The starting design was a nanobody with no settled position on its target, a bacterial putative deoxycytidine triphosphate deaminase, so none of its side chains could be assigned a dependable contact. Every structure and outcome described here came from computation, and no binding was measured in an assay.

Target sequence: MILTGPQIGAEVEEGRIAISPFDASLLSPNSYDFQLSSDIGWYARHWWGGHTLDCRRPNPFVRATIPEEGMVLRPGRIYLASTAETIGSEHFVPIIRARSSTARTGLFVHCTADLIDLGSLGRLTLQFHAVQPVRVYPGQRIGQVTFWVPTGRRELYRGKYQGSTLPEPSQIWRDFRAEDPRGSSA

Starting nanobody: QVQLVESGGGLVQPGGSLRLSCAASGSIFSELDMGWYRQAPGEQRESVASMTKDGRTAYADSVKGRFTISRDNAKNTVALQMNSLKPEDTAVYYCHALRISGRRFKSYWGQGTQVTVSS

Backbone model:
Amino acid sequence: MILTGPQIGAEVEEGRIAISPFDASLLSPNSYDFQLSSDIGWYARHWWGGHTLDCRRPNPFVRATIPEEGMVLRPGRIYLASTAETIGSEHFVPIIRARSSTARTGLFVHCTADLIDLGSLGRLTLQFHAVQPVRVYPGQRIGQVTFWVPTGRRELYRGKYQGSTLPEPSQIWRDFRAEDPRGSSA
Amino acid sequence: QVQLVESGGGLVQPGGSLRLSCAASGSIFSELDMGWYRQAPGEQRESVASMTKDGRTAYADSVKGRFTISRDNAKNTVALQMNSLKPEDTAVYYCHALRISGRRFKSYWGQGTQVTVSS
């Protein structure tokens, strides 16, 4: 079951949903409109222009600040950004959604990773993909979050991105660690 | 546990000003996200203003441009400067703190202070 906007507000007041800072005017019938922070980054490329991300290793990542006059996001690159708000709940599953007005400019704000696990708490990482050049601004109402009632026994998030305040590059390379290194097996 | 004590409420004429203050104890104040809510008789409590530990703010539309939230980490206080007060601002004003520790968070409330805007 999805929470209504008034219920999201009530759950924030009761301390079962964290949205901080909280602005009740950003509630919609079934969501909360979150704002874009000024923090942004992308994966580095070599001076000769070659860069293939390798899932088996950490990839170099450039961090920057979106200036007040805005930053143009360009096609062909994933940008990692974050919400201005700290968002999370141990009770209701947050799911990132696009706002229609943002999506109509050709800007994807969550590519394919919109599910936020119970107990995750931090600024949410946004994965920008722009179909055409799009300028974005700090404080822009860039997307929305919905909250859903789960069923069954709760298991709370304990993963590698917990408590993040800045966009975090992928740590997929950890999935390729040897479970039983030869030295420790001996 | 966090303890919050509000002060500065009172009776004021329309167009007047008041400054609310909230003293926090029982936790590291610089780690708290602070806010103000209000509740008029017979109404639901509503968010008025909030400020994160790193200084980001949000305001209800009904108070934007008239109210300013501020914090003083040295004094462990958060304040609400209320200008151009209107009768509809009459309410009990509550200080709120959100403490985030690792993956957990907890809300704390003050006792409230009455603000009355009347001729």

Residues were numbered sequentially along each chain, without an antibody numbering scheme. Each mutant was built on and compared with the reference, the best design so far, which at first was the starting nanobody.

The first mutant had histidine in place of Leu98, a residue near the beginning of the binder's CDR3 with no known partner on the target. The mutation was computed to be unfavorable and was dropped. The nanobody's placement stayed uncertain, so no contact could explain why a polar ring fared worse than the aliphatic side chain.

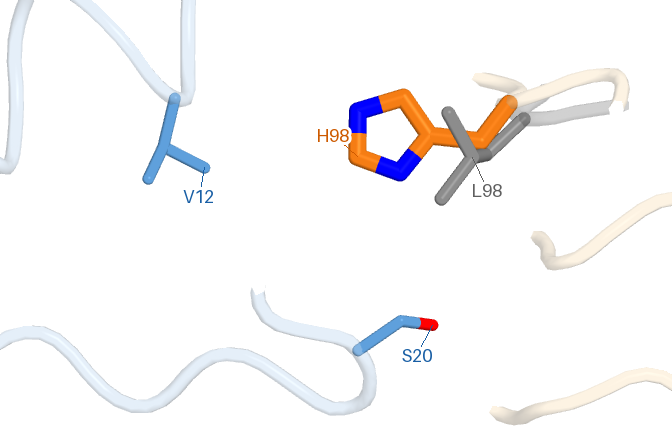
Histidine in place of binder Leu98, with target Val12 and Ser20; in the close-ups the old side chain is gray, the new one orange and the target's residues blue. The close-ups each come from a single predicted structure, whose polar contacts are dashed; a bond that most other predictions lack is treated as absent in the text.

Further along CDR3 came valine in place of Ile100, which likewise had no established contact. This was expected to reduce affinity, and isoleucine stayed. Valine keeps the branched, nonpolar character with one carbon fewer, but the model gave no reliable view of whether that carbon had touched anything.

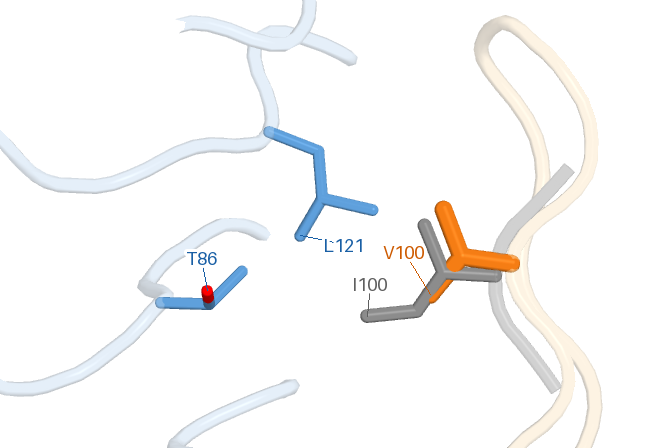
Valine in place of binder Ile100, with target Thr86 and Leu121.

The next mutant carried lysine in place of Arg103, another CDR3 residue whose surroundings on the target were undefined. The computed effect was unfavorable. The binding mode remained unresolved. Since both side chains are positive, a charge at this position was evidently not enough to match the reference.

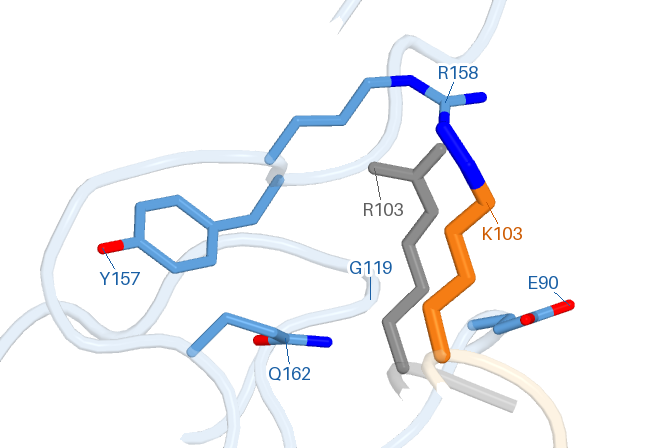
Lysine in place of binder Arg103, with target Glu90, Gly119, Tyr157, Arg158 and Gln162.

Methionine was then tried in place of Ile100, still without a known target neighbor. It was expected to reduce affinity and was not kept. No trustworthy complex emerged. Methionine is nonpolar but unbranched and flexible, so the position may have needed a particular shape as well as hydrophobicity.

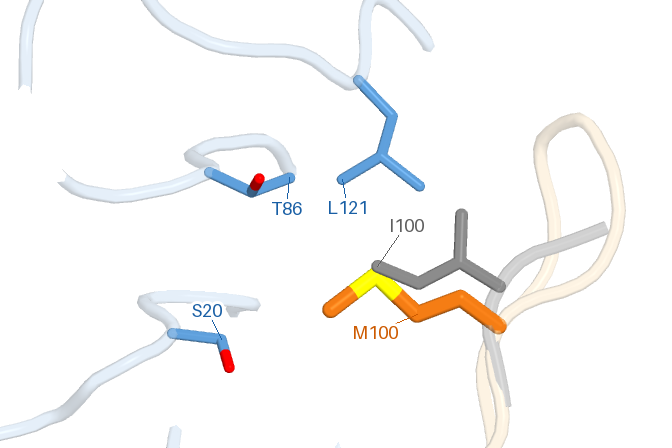
Methionine in place of binder Ile100, with target Ser20, Thr86 and Leu121.

Another mutant put alanine in place of Leu98, for which there was still no contact to report. This mutation was computed to be unfavorable, and the nanobody again found no definite site. Both histidine and alanine had now fallen short, suggesting that leucine's nonpolar bulk was useful, perhaps in supporting the loop.

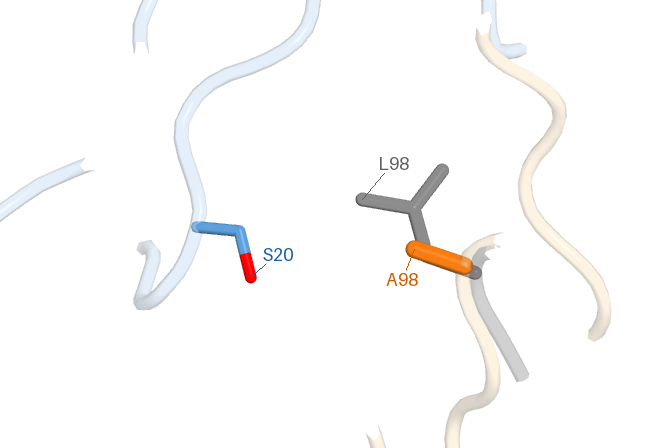
Alanine in place of binder Leu98, with target Ser20.

Histidine in place of Phe105 followed, at a CDR3 position that could not yet be located against the target. A reduction in affinity was expected, so phenylalanine remained. The mutant's orientation was also unreliable. Histidine retains a flat ring but is smaller and more polar, and the loss of hydrophobic surface was one possible cause.

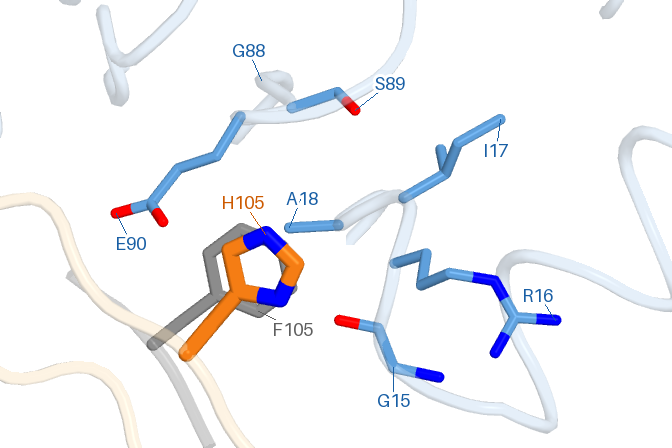
Histidine in place of binder Phe105, with target Gly15, Arg16, Ile17, Ala18, Gly88, Ser89 and Glu90.

The neighboring CDR3 position received tyrosine in place of Arg104, whose partners were equally unknown. The mutation was computed to be about neutral, and the reference was unchanged. This mutant could be placed on the target, where the tyrosine only grazed Glu90 and Leu121. Such glancing contact probably offered too little buried surface to matter.

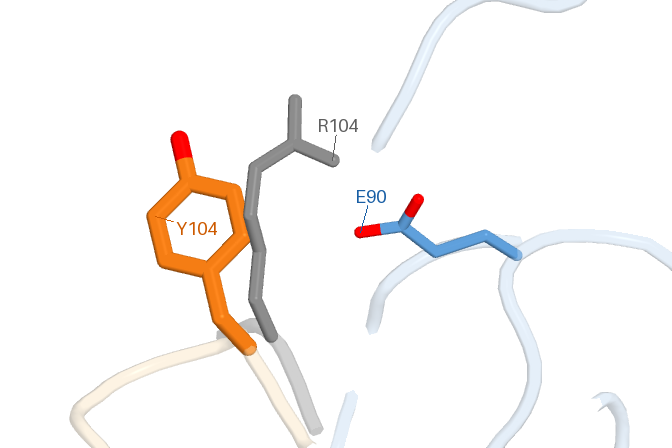
Tyrosine in place of binder Arg104, with target Glu90.

Next came tryptophan in place of Ile100, a side chain still unassigned to any part of the target. The outcome was computed to be unfavorable. No dependable arrangement of the two chains was found. Smaller, more flexible and much larger replacements had all fared worse, which pointed to a preference for isoleucine's own size and branching.

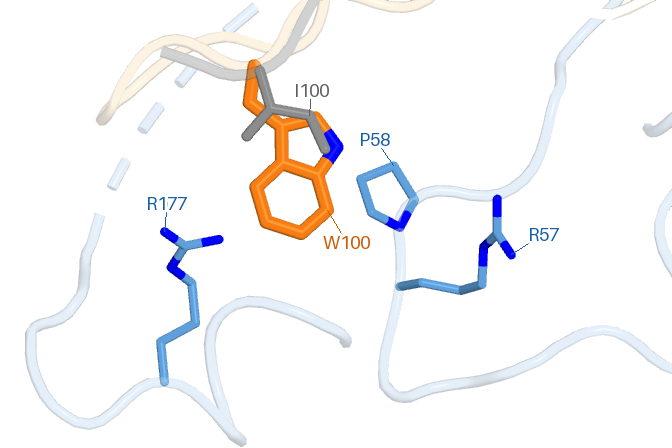
Tryptophan in place of binder Ile100, with the old binder laid onto the new pose and target Arg57, Pro58 and Arg177 drawn.

A double mutant combined serine in place of Ala58 in CDR2 with asparagine in place of Ser107 in CDR3. Neither original residue had a defined contact. Together the mutations were expected to reduce affinity, and both were discarded. Each introduced a polar group, but the complex stayed ill defined and the loss could not be assigned to either one.

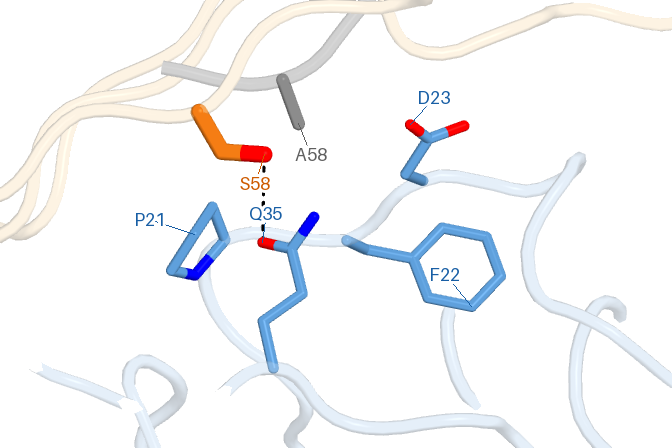
Serine in place of binder Ala58, with target Pro21, Phe22, Asp23 and Gln35.

Serine was then put in place of Gly102, within CDR3 and with no identified partner. This was computed to be unfavorable, and glycine was retained. The mutant's position on the target was doubtful. Glycine permits backbone angles that other residues adopt poorly, so the loop may have needed it to turn.

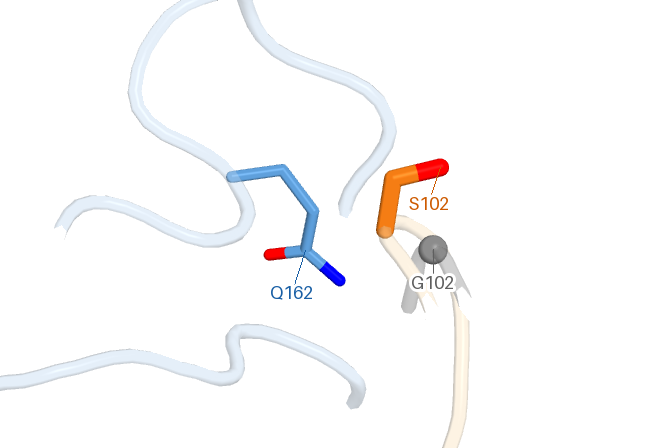
Serine in place of binder Gly102, with target Gln162.

The following mutant had isoleucine in place of Tyr59, a CDR2 residue with no reliable contact. The mutation was expected to enhance affinity, and this mutant became the reference. The nanobody now had a definable position, with its CDR3 along the target's Gly15 to Ala18 and its CDR2 beside the target's Pro21 to Asp23. The binder's framework Arg45 formed a salt bridge with Glu13 on a target helix. Ile59 itself merely brushed target Asp23, too little to explain the gain. Removing the large ring may have let the neighboring residues settle against the surface.

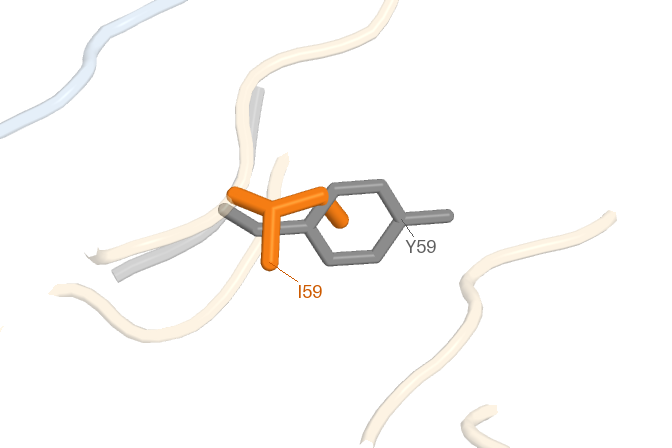
Isoleucine in place of binder Tyr59, with no target residue near enough to be drawn.

On the Ile59 reference, aspartate was tried in place of Glu31, a CDR1 residue that made no persistent contact with the target. Affinity was expected to stay about the same, and the mutation was not carried forward. Aspartate also stayed clear of the target. Elsewhere, the binder's Trp109 gained a hydrogen bond to the backbone of target Glu13, while its Ala58 lost contact with target Asp23. Shortening an acidic side chain outside the interface probably mattered little.

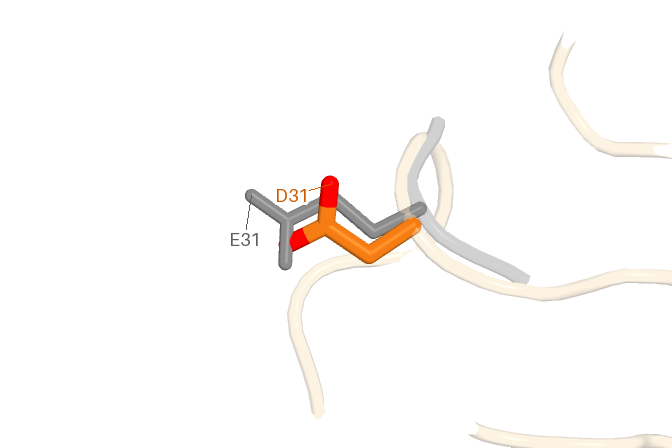
Aspartate in place of binder Glu31, with no target residue close enough to appear.

Two mutations came together next: threonine in place of Ser50 in CDR2 and methionine in place of Phe105 in CDR3. Ser50 had hydrogen-bonded to the backbone of target Phe22, and Phe105 had lain across target Gly15, Arg16, Ile17, Ala18 and Leu121. The pair was computed to be unfavorable, and neither mutation was kept. Threonine preserved the hydrogen bond, whereas methionine held on to Ile17, Ala18 and Leu121 but no longer reached Gly15 or Arg16. The salt bridge from binder Arg45 to target Glu13 also disappeared. New contacts from the binder's Tyr37, Ser47 and Arg103, to target Glu13, the Ala24 backbone and Glu90 respectively, apparently did not compensate. A flexible chain may have covered this patch less well than a flat ring, although threonine could have shared the blame.

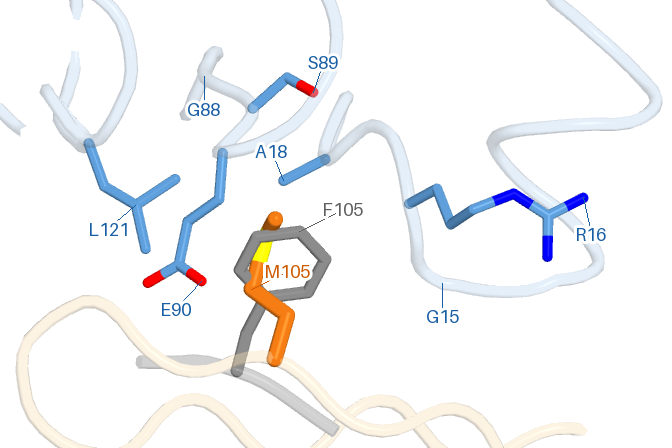
Methionine in place of binder Phe105, with target Gly15, Arg16, Ala18, Gly88, Ser89, Glu90 and Leu121.

Valine in place of Ser107 altered a CDR3 residue that had only skimmed target Val12 and Gly15. The mutation was expected to enhance affinity greatly, and the mutant became the reference. Valine rested against target Gly15, in the loop just after the helix. The binder's Tyr37 also came against target Glu13 and its Ile100 against target Thr86, while its Arg56 lost contact with target Arg123. Glycine has no side chain and leaves the backbone accessible, so a compact nonpolar group probably fitted there better than a hydroxyl without a partner. Valine's preference for an extended backbone may also have steadied this end of CDR3.

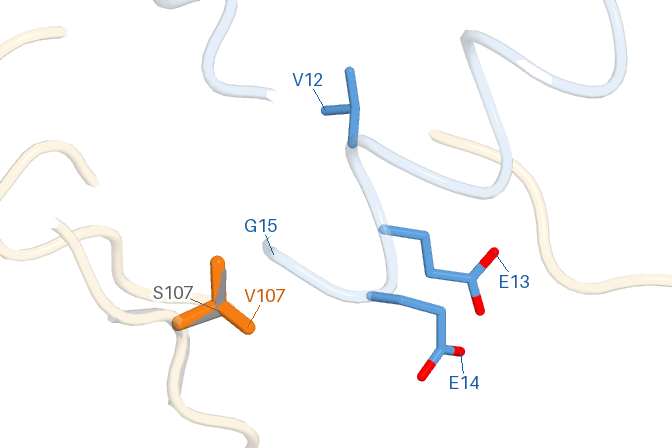
Valine in place of binder Ser107, with target Val12, Glu13, Glu14 and Gly15.

With Ile59 and Val107 retained, valine was tried in place of Arg103. The arginine had leaned on target Gln162 while lying close to the like charge of target Arg158. The computed effect was roughly neutral, so arginine stayed. Valine kept the Gln162 contact and removed the charge pairing. The binder's Val107 additionally reached target Glu14, but its Ile100 lost target Thr86. Any relief from repulsion may have been small or offset by these shifts. Lysine had been unfavorable here on the starting design, so charge alone did not seem to govern the position.

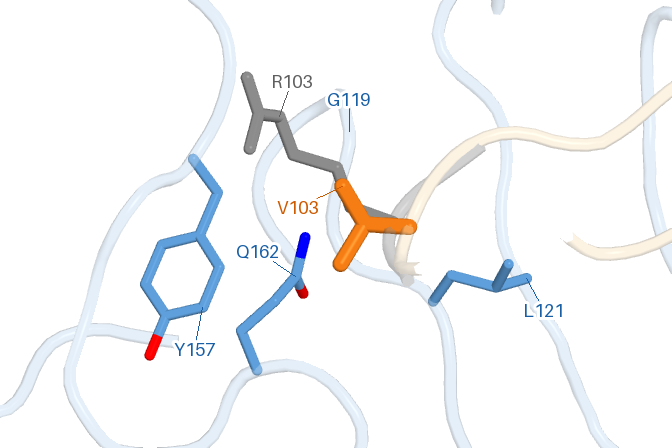
Valine in place of binder Arg103, with target Gly119, Leu121, Tyr157 and Gln162.

A CDR2 double mutant had asparagine in place of Ser50 and serine in place of Thr52. Ser50 had been hydrogen-bonded to the backbone of target Phe22, and Thr52 had sat against target Pro21. The combination was computed to be favorable and became the reference. Asparagine maintained the backbone hydrogen bond, while the smaller serine only lightly touched target Ser20 and Pro21. The binder's Arg56 gained contact with target Ala84, and its Arg103 formed a hydrogen bond to the backbone of target Tyr157. A longer polar side chain at position 50 and less bulk at position 52 may have let the nanobody seat better, but neither mutation was tested alone.

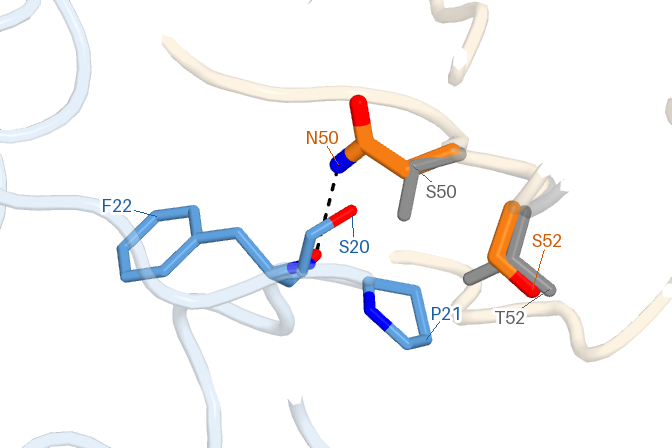
Asparagine in place of binder Ser50 and serine in place of binder Thr52, with target Ser20, Pro21 and Phe22.

That mutant was the best design overall, carrying Asn50, Ser52, Ile59 and Val107. It was expected to have much higher affinity than the starting nanobody, although its modelled interface was only moderately certain.

Final nanobody: QVQLVESGGGLVQPGGSLRLSCAASGSIFSELDMGWYRQAPGEQRESVANMSKDGRTAIADSVKGRFTISRDNAKNTVALQMNSLKPEDTAVYYCHALRISGRRFKVYWGQGTQVTVSS

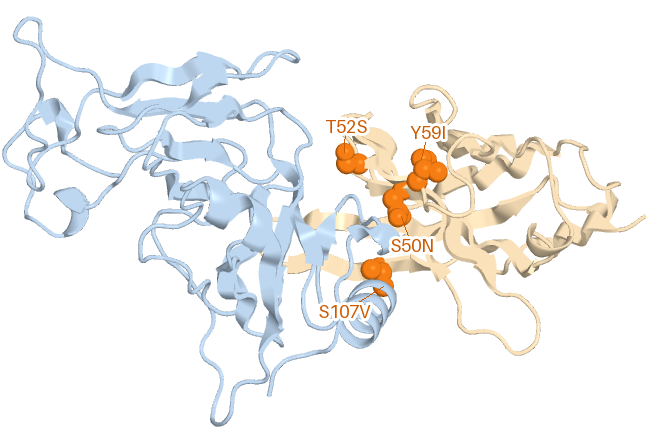
The whole final complex, with the target pale blue, the binder pale orange and the side chains that differ from the start shown as orange spheres.

For this target, the predictions favored nonpolar CDR3 side chains over the surface formed by target Gly15 to Ala18 and Leu121. The binder's Phe105 spread its ring across that patch, Ile100 met target Leu121, and Val107, the mutation with the largest computed gain, covered target Gly15. Beside them, the framework residues Tyr37, Arg45 and Trp109 surrounded target Glu13, with the arginine supplying the opposite charge.

Along the target's Ser20 to Ser25, the predictions favored mostly small or polar binder residues. Asp33 hydrogen-bonded to target Ser20 and Asn50 to the backbone of target Phe22, while Ser47, Ala58 and Asp61 rested on target Phe22, Asp23 and Ser25 respectively. The binder's Asp54 formed a salt bridge with target Arg123, and its Arg56 lay against target Pro21 and Ala84. Isoleucine was preferred to tyrosine at binder position 59 despite contributing little contact. Binder Arg56 and Arg103 remained near the like charges of target Arg123 and Arg158, though removing the latter pairing brought no computed gain.

The predictions argued against replacing the binder's Phe105 with histidine, changing the size or branching of Ile100, giving up the nonpolar bulk of Leu98, adding a side chain at Gly102 or putting lysine at position 103. Those cautions came from mutants without a settled position on the target, so they were less secure than the preference for a compact hydrophobic residue against target Gly15.